The target is a phasin domain-containing protein from Alphaproteobacteria, possibly a single domain of it: MIDDIENMPNGDVAVQRNLRRSFSGLRDILTRLPEDRMMEAELVAEQSKAFLETASQSRVNQTMIRSASAGLRQAAERLDDVAPRVLELCRQITDQVE

The starting binder is a 122-residue nanobody: QVQLQESGGGLVQAGGSLRLSCAVSGSVFSLYTMDWYRQAPGKQRELVASLPVYGNTNYADSVKGRFTITRDNAKNTVYLQMNSLKPEDTAVYYCHAKVDELFGSPGDPDYWGQGTQVTVSS

The predicted pose of the binder on its target:
């Protein structure tokens, strides 16, 4: 169960739906990338986990959110040459929380 | 598609240890919750350990403190370290993967390995 989206401090039902939709879209793209790009795909998946873990903390502050957002967006930028929608989705994800 | 290959099973005396491995290929490993299940003769398949991408590791009560699930993302491999083995642990152990709920959509498939036999003699 993905309880942390539901437990986010500013969890609006609309925000939760948007996040789930964006993460599902991200998975669709990452799993279809060429095999030689799987390391970058793994990094994006790992940074998505780190972002959500940070954003769901009850004592999260703006500096923590900005740092986690930067990590996710930087991972996504590595794929701009073959999958620019990865960064687009990651921006949508981070914008829902920032 | 996602392929799972277990290894590391065998015969061991009670009190002994084994480490099971499950090599994962065919997708982005970090998107998956990885589980170990087991099925003893005449019993239903039961969850032994679950390692989600996000959230806490879970163990069946019967194995807590004795078994440890881990993953090595660099090797696309999940492990089950089994210590203090008992005859009751005798079963076929199955690796299982499902896209983590964080990334999942309705209807996403489960993936299963072929299983590896663990036999604990008294």
């Amino acid at each position: 169960m993905i309880d942390d989206i539901e437990n986010m401090p500013n969890g609006d039902v609309a925000v939760q739906r948007n996040l789930r939709r964006s993460f599902s879209g991200l998975r669709d793209i990452l799993t279809r990338l060429p095999e030689d790009r799987m390391m970058e795909a793994e990094l994006v998946a790992e940074q998505s986990k780190a972002f959500l873990e940070t954003a769901s903390q009850s004592r999260v502050n703006q500096t923590m959110i900005r740092s986690a957002s930067a990590g996710l967006r930087q991972a996504a930028e590595r794929l701009d040459d073959v999958a620019p929608r990865v960064l687009e989705l990651c921006r949508q994800i981070t914008d829902q929380v920032e | 598609q996602v392929q799972l290959q277990e290894s590391g099973g065998g015969l061991v005396q009670a009190g002994g240890s084994l480490r099971l491995s499950c090599a994962v290929s065919g997708s982005v490993f970090s998107l998956y919750t990885m589980d170990w299940y087991r099925q003893a003769p005449g019993k239903q398949r039961e969850l032994v350990a679950s390692l989600p991408v996000y959230g806490n590791t879970n163990y069946a009560d019967s194995v807590k403190g004795r078994f440890t699930i881990t993953r090595d993302n660099a090797k696309n491999t999940v492990y089950l370290q089994m210590n203090s083995l008992k005859p009751e642990d005798t079963a076929v152990y199955y690796c299982h993967a499902k896209v983590d709920e964080l990334f999942g959509s309705p209807g996403d498939p489960d993936y299963w390995g072929q299983g590896t036999q663990v036999t604990v003699s008294s």

The site is mostly helical. It mixes hydrophobic target residues such as F23, L30, M38, A45 and L52 with the basic R27 and K49 and the acidic D4, E42, E46 and E53. All three of the nanobody's CDR loops reach it.

Every structure and every verdict on binding here comes from computation, and none from experiment. Residues are numbered sequentially along each chain, without an antibody numbering scheme. Mutations are always in the nanobody, and each design is built from and compared with the reference, the best design so far.

The first design combines Y54→R in CDR2 with L102→F in CDR3. Y54 packs against the target's D4, K49, L52 and E53 and hydrogen-bonds to its S56, while L102 rests on the target's F23 and L52. Predicted binding is essentially unchanged, so the starting design remains the reference. R54 forms a salt bridge with target D4 but gives up L52 and S56. F102 adds target I5, while the binder's V99 loses touch with target R27. These gains and losses may simply cancel.

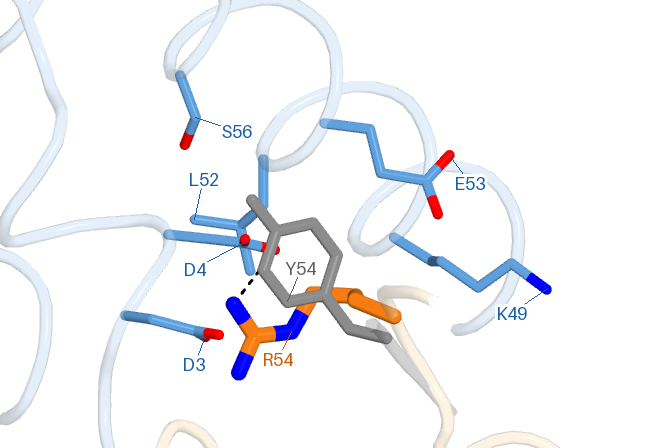
Y54→R near target D4, K49, L52 and E53, with the old side chain in gray, the new one in orange and target residues in blue. Throughout, dashed lines are the polar contacts of just the one model drawn; the text goes by what most predictions agree on, which may be fewer bonds.

Next come V53→E and G55→R, both in CDR2. V53 meets target K49 through packing and a backbone hydrogen bond, and G55 has no steady contact. The design scores above the reference and replaces it. The binder's E53 now forms a salt bridge with K49, and R55 forms salt bridges with the target's D4 and E53. The binder's S30 and F103 also pick up contacts with K49. Matching each new charge to an opposite one probably helps, though neither mutation is tested alone.

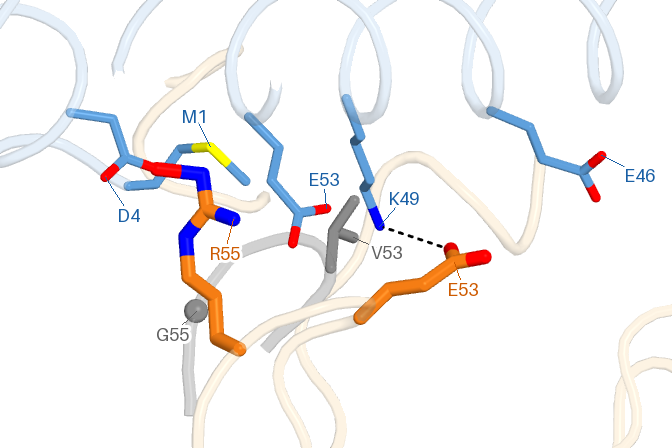
V53→E and G55→R beside target D4, K49 and E53.

S30→R in CDR1 is paired with F103→H in CDR3. S30 hydrogen-bonds to the target's E42, E46 and K49 and sits against its A45, while F103 packs on target F23, R27, S48 and K49. Predicted binding is sharply reduced, and the model cannot place the nanobody with confidence. Arginine may be too large for the serine's spot, and histidine may be too polar to replace the phenyl ring. Either could be responsible.

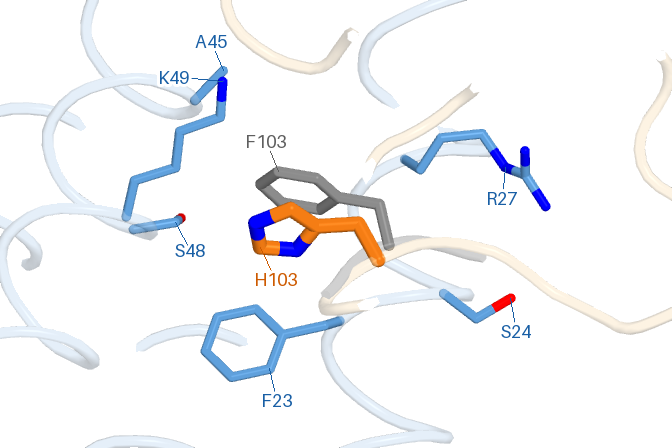
F103→H overlaid on the reference pose, among target F23, R27, S48 and K49.

Another design couples S30→H with D108→W. The first mutation replaces that same hydrogen-bonding serine, and the second removes a CDR3 aspartate that forms a salt bridge with target R27. It scores far below the reference, with no reliable binding pose. Tryptophan cannot supply the lost negative charge, and histidine could crowd the target helix, but the two effects cannot be separated.

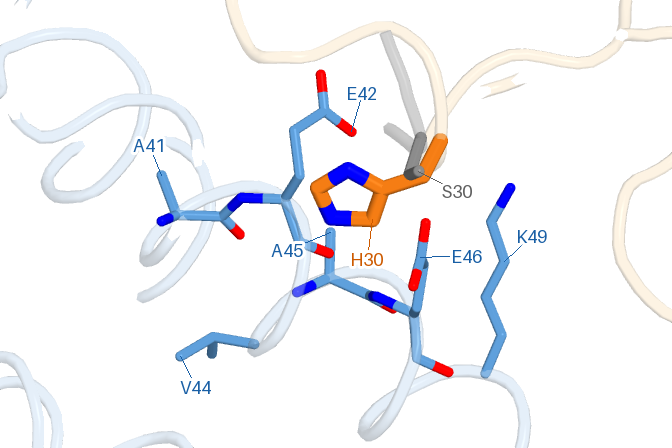
S30→H overlaid on the reference pose, near target E42, A45, E46 and K49.

L102→M changes a single CDR3 residue, which in the current reference touches the target's M1, F23, K49 and L52. The mutation is predicted to improve binding and is carried forward. M102 keeps F23, K49 and L52, and exchanges M1 for S48. Methionine is still hydrophobic but is unbranched and more flexible, which plausibly lets it settle more closely against the helices.

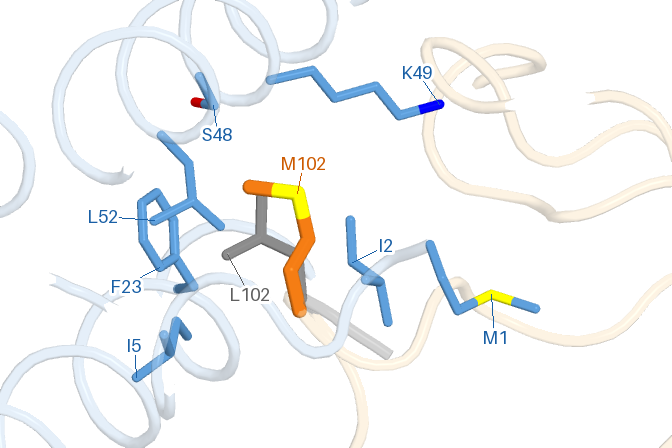
L102→M with target M1, F23, S48, K49 and L52.

V99→D and D100→E alter neighboring CDR3 positions. V99 packs against target R27, whereas D100 only grazes target K49. The pair is predicted to impair binding severely, and no trustworthy pose emerges. An acid near an arginine looks attractive, but arginine also has a hydrocarbon stem that a nonpolar neighbor can cover. Losing that packing is one possible cause, although the longer side chain at 100 may contribute.

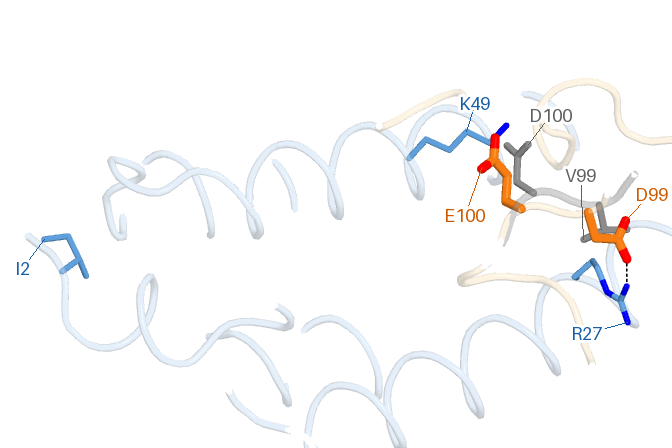
V99→D and D100→E near target R27 and K49.

R55→W arrives together with F103→N. Here R55 lies against the target's M1 and D4, forming a salt bridge with the latter, and F103 sits among target F23, R27, S48 and K49. The result scores far below the reference, and its placement on the target is uncertain. The design gives up both a charge pair and a large nonpolar ring, and either loss might account for the drop.

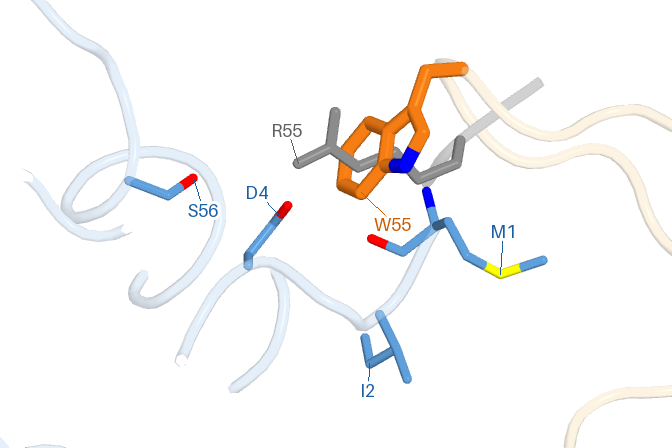
R55→W overlaid on the reference pose, beside target M1 and D4.

F103→Y, on its own, adds just a hydroxyl to the ring that packs on target F23, R27, S48 and K49. Predicted binding is greatly reduced. Y103 still packs on F23, R27 and K49, and it even forms hydrogen bonds to the target's S48 and the backbone of its A45. Those bonds may not repay the cost of fitting a polar group into a tight space. A preference for a nonpolar ring would also fit the earlier designs carrying histidine or asparagine here.

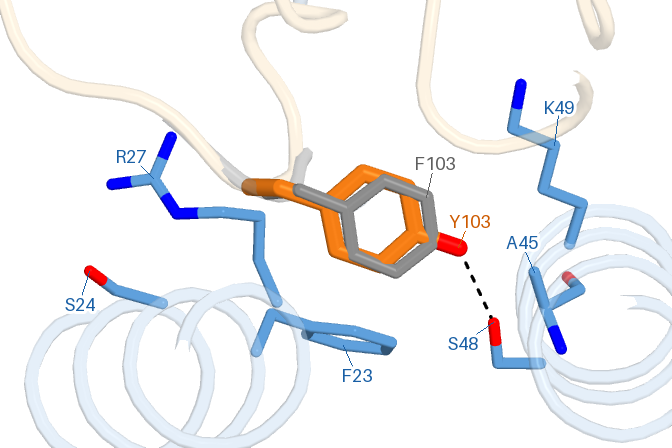
F103→Y among target F23, R27, A45, S48 and K49.

In CDR1, F29→K is combined with S30→R. Both original residues hydrogen-bond to target E42 through their backbones, and S30 also uses its side chain there and contacts target A45 and K49. This design falls far below the reference and yields no dependable pose. Positive charges might seem suited to E42, but the existing bonds probably depend on the loop's shape, which two long side chains could disturb. Every design that replaces S30 fares badly, though always with a second mutation present.

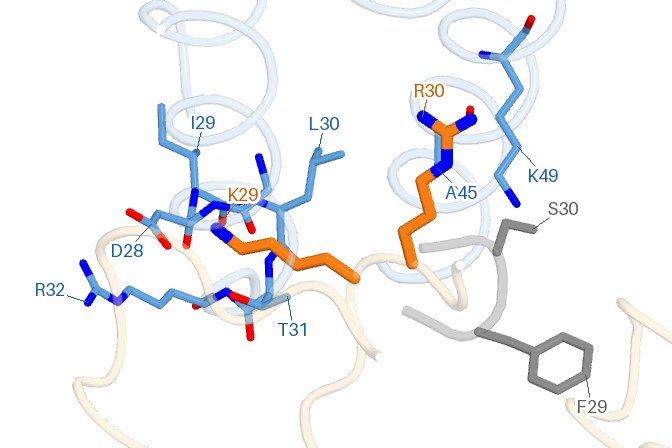
F29→K and S30→R overlaid on the reference pose, with target R27, L30, T31, A45 and K49.

V28→N changes the CDR1 valine that nestles among the target's L30, M38, A41 and E42. Predicted binding drops steeply, and the model no longer settles on a pose. Asparagine is not much larger than valine, so polarity is the likelier problem: its amide would face a largely hydrophobic patch with few hydrogen-bonding partners.

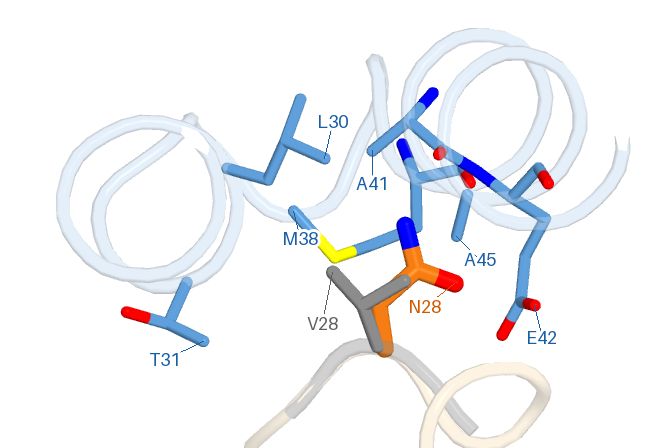
V28→N overlaid on the reference pose, among target L30, M38, A41 and E42.

The next pair is M34→V in CDR1 and V99→I in CDR3. M34 has no steady contact with the target, and V99 leans on target R27. Predicted binding is improved, and both mutations join the reference. I99 still packs on R27, V34 makes no steady contact either, and the binder's framework residue N73 loses its hydrogen bond to target E46. The contacts do not explain the gain. Isoleucine may cover the arginine better, or V34 may adjust the loop from within.

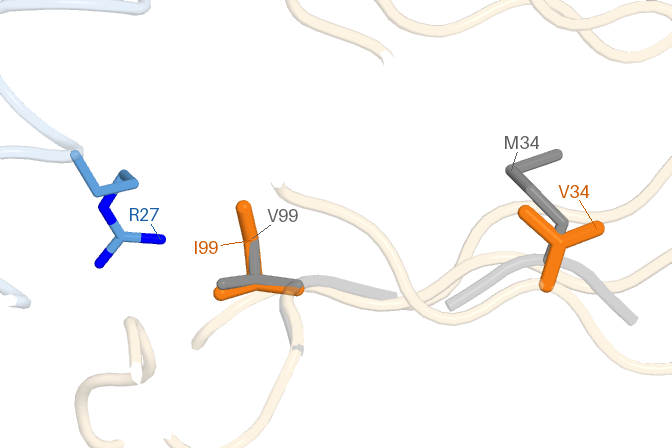
M34→V and V99→I, shown with target R27.

F29→Y adds a hydroxyl to a CDR1 residue whose only contact is a backbone hydrogen bond to target E42. It scores far below the reference. That bond survives, and the binder's D100 gains a salt bridge with target K49, while the binder's L31 slips off target L30. These shifts do not clearly account for so large a drop. The phenylalanine may help hold CDR1 in shape, which would also fit the poor result of the design containing lysine here.

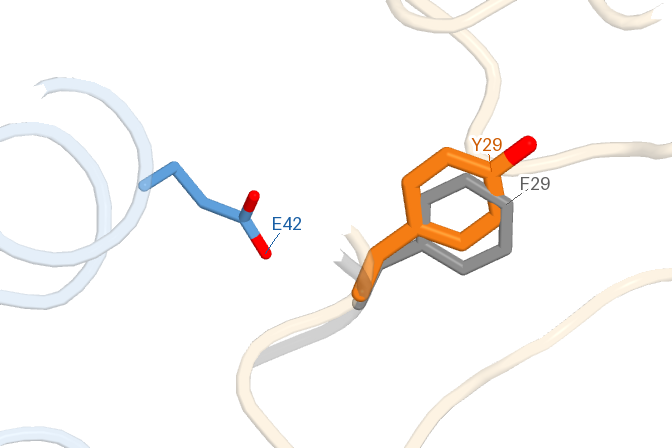
F29→Y beside target E42.

V28→H and M102→E touch different parts of the site. V28 sits on the target's L30, M38, A41 and E42, and M102 on its F23, S48, K49 and L52. Together they are predicted to impair binding heavily, leaving no convincing pose. Each puts a polar or charged group on a partly hydrophobic surface, a likely cost even with K49 close to the new glutamate. How much each contributes is unknown.

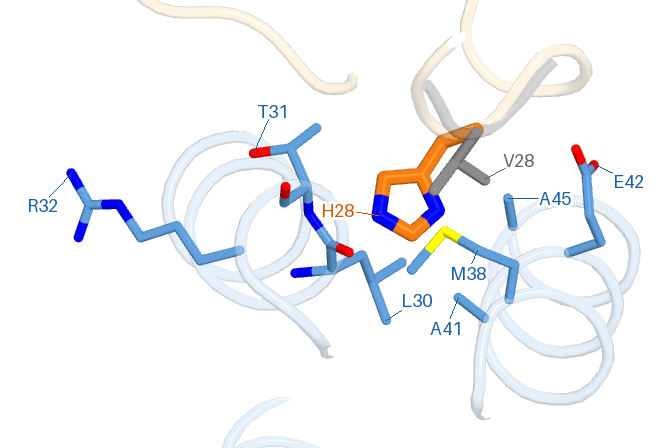
V28→H overlaid on the reference pose, near target L30, M38, A41 and E42.

S27→F replaces a CDR1 serine that only brushes the target's T31 and E42. Predicted binding is reduced. The new ring finds no steady partner on the target, so it seems to add hydrophobic bulk without useful packing. The contacts offer no firmer explanation.

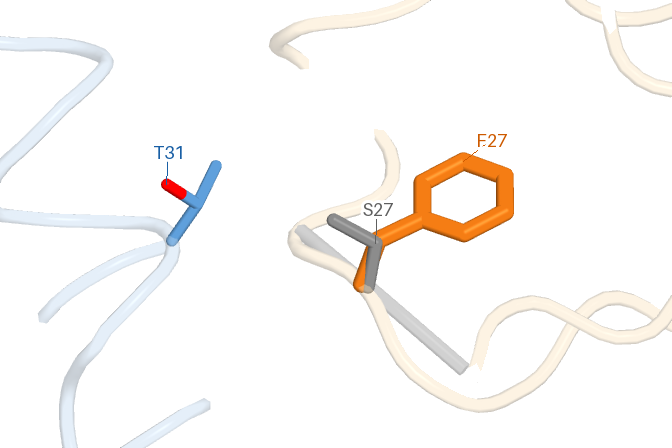
S27→F next to target T31.

V28→W puts a much larger hydrophobic residue in place of the valine on target L30, M38, A41 and E42. The design scores far below the reference. W28 reaches target T31 and adds a backbone hydrogen bond to E42, but loses M38. Other contacts rearrange too: the binder's L31 leaves target L30, and its M102 leaves target S48 and K49. The bulky ring probably shifts the whole nanobody. Taken with the asparagine and histidine designs, this suggests that position 28 needs to be both small and nonpolar.

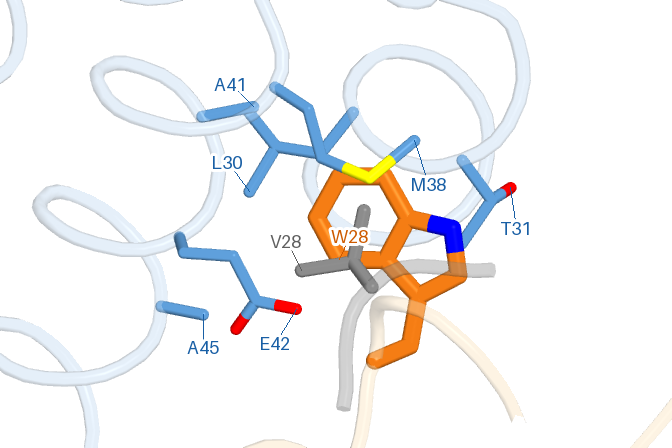
V28→W with target L30, T31, M38, A41 and E42.

S27→Y is combined with I99→D. The binder's S27 makes only glancing contact with target T31 and E42, and I99 packs on target R27. Predicted binding is strongly reduced. Y27 finds no steady contact. D99 does form a salt bridge with R27, and the binder's D100 forms one with target K49, but the binder's S105 loses its hydrogen bond to R27. Charge pairing may be a poor substitute for nonpolar packing at 99, as the earlier aspartate design also suggests. The tyrosine could share the blame, since phenylalanine at 27 is unfavorable by itself.

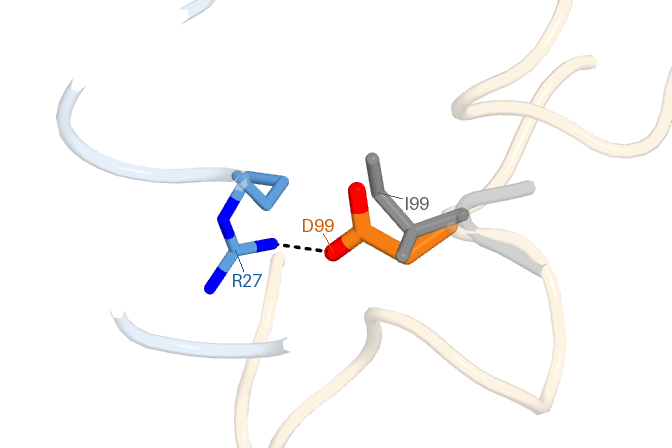
I99→D beside target R27.

L31→P changes the CDR1 leucine that lies across the target's R27, L30 and A45. The mutation is predicted to impair binding severely, and the nanobody has no well-defined placement. Proline has less reach than leucine and restricts the backbone, so it likely both removes packing and distorts the loop that bonds to target E42.

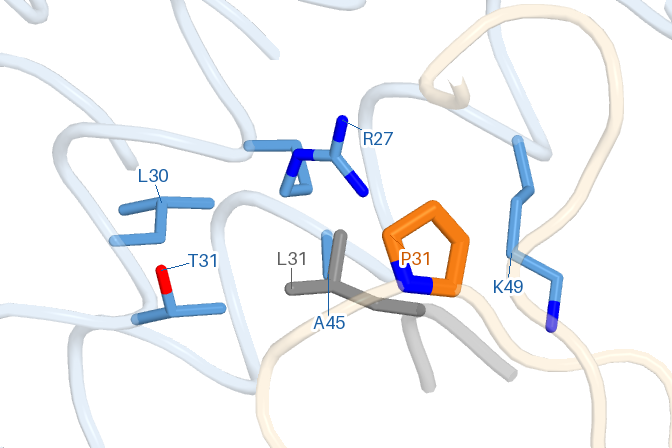
L31→P overlaid on the reference pose, among target R27, L30 and A45.

The best design overall carries M34→V, V53→E, G55→R, V99→I and L102→M. It scores far above the starting nanobody, and its interface is predicted with confidence.

Its sequence is: QVQLQESGGGLVQAGGSLRLSCAVSGSVFSLYTVDWYRQAPGKQRELVASLPEYRNTNYADSVKGRFTITRDNAKNTVYLQMNSLKPEDTAVYYCHAKIDEMFGSPGDPDYWGQGTQVTVSS

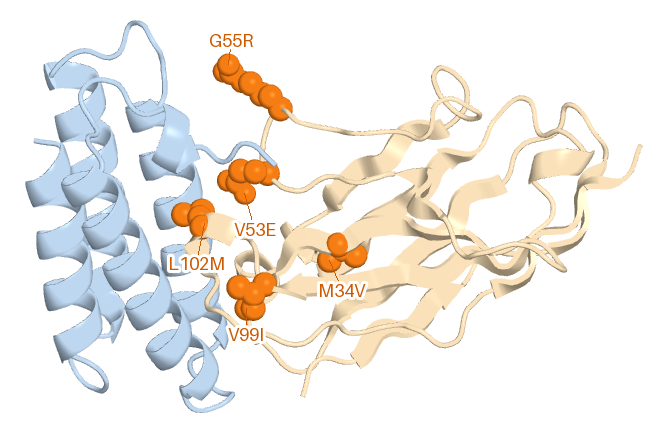
The final complex, with the target in pale blue, the binder in pale orange and side chains that differ from the start as orange spheres.

The predictions favor a binder that fits this target's hydrophobic patches closely. In CDR1, that means a small nonpolar valine at 28 against target L30, M38 and A41, and leucine at 31 against target R27, L30 and A45. The binder's F29 and S30 are best kept as they are, holding the hydrogen bonds to target E42. In CDR3, the predictions favor methionine at 102 and phenylalanine at 103 around target F23, S48 and K49. Target R27 is met by nonpolar packing from I99, a hydrogen bond from S105 and a salt bridge from D108.

Added charge is favored in CDR2, where the binder's E53 pairs with target K49 and its Y54 packs alongside. R55 enters with that glutamate, but has no steady contact in the final model, so its own value is less certain.

The changes to avoid, by these predictions, are polar or bulky side chains at binder position 28, proline at 31, and even one added hydroxyl on the rings at 29 or 103. An aromatic residue at 27 is also disfavored, as, less certainly, are acids at 99 or 102 and large residues at 30. On this surface, an extra hydrogen bond or salt bridge does not reliably make up for a disturbed nonpolar fit.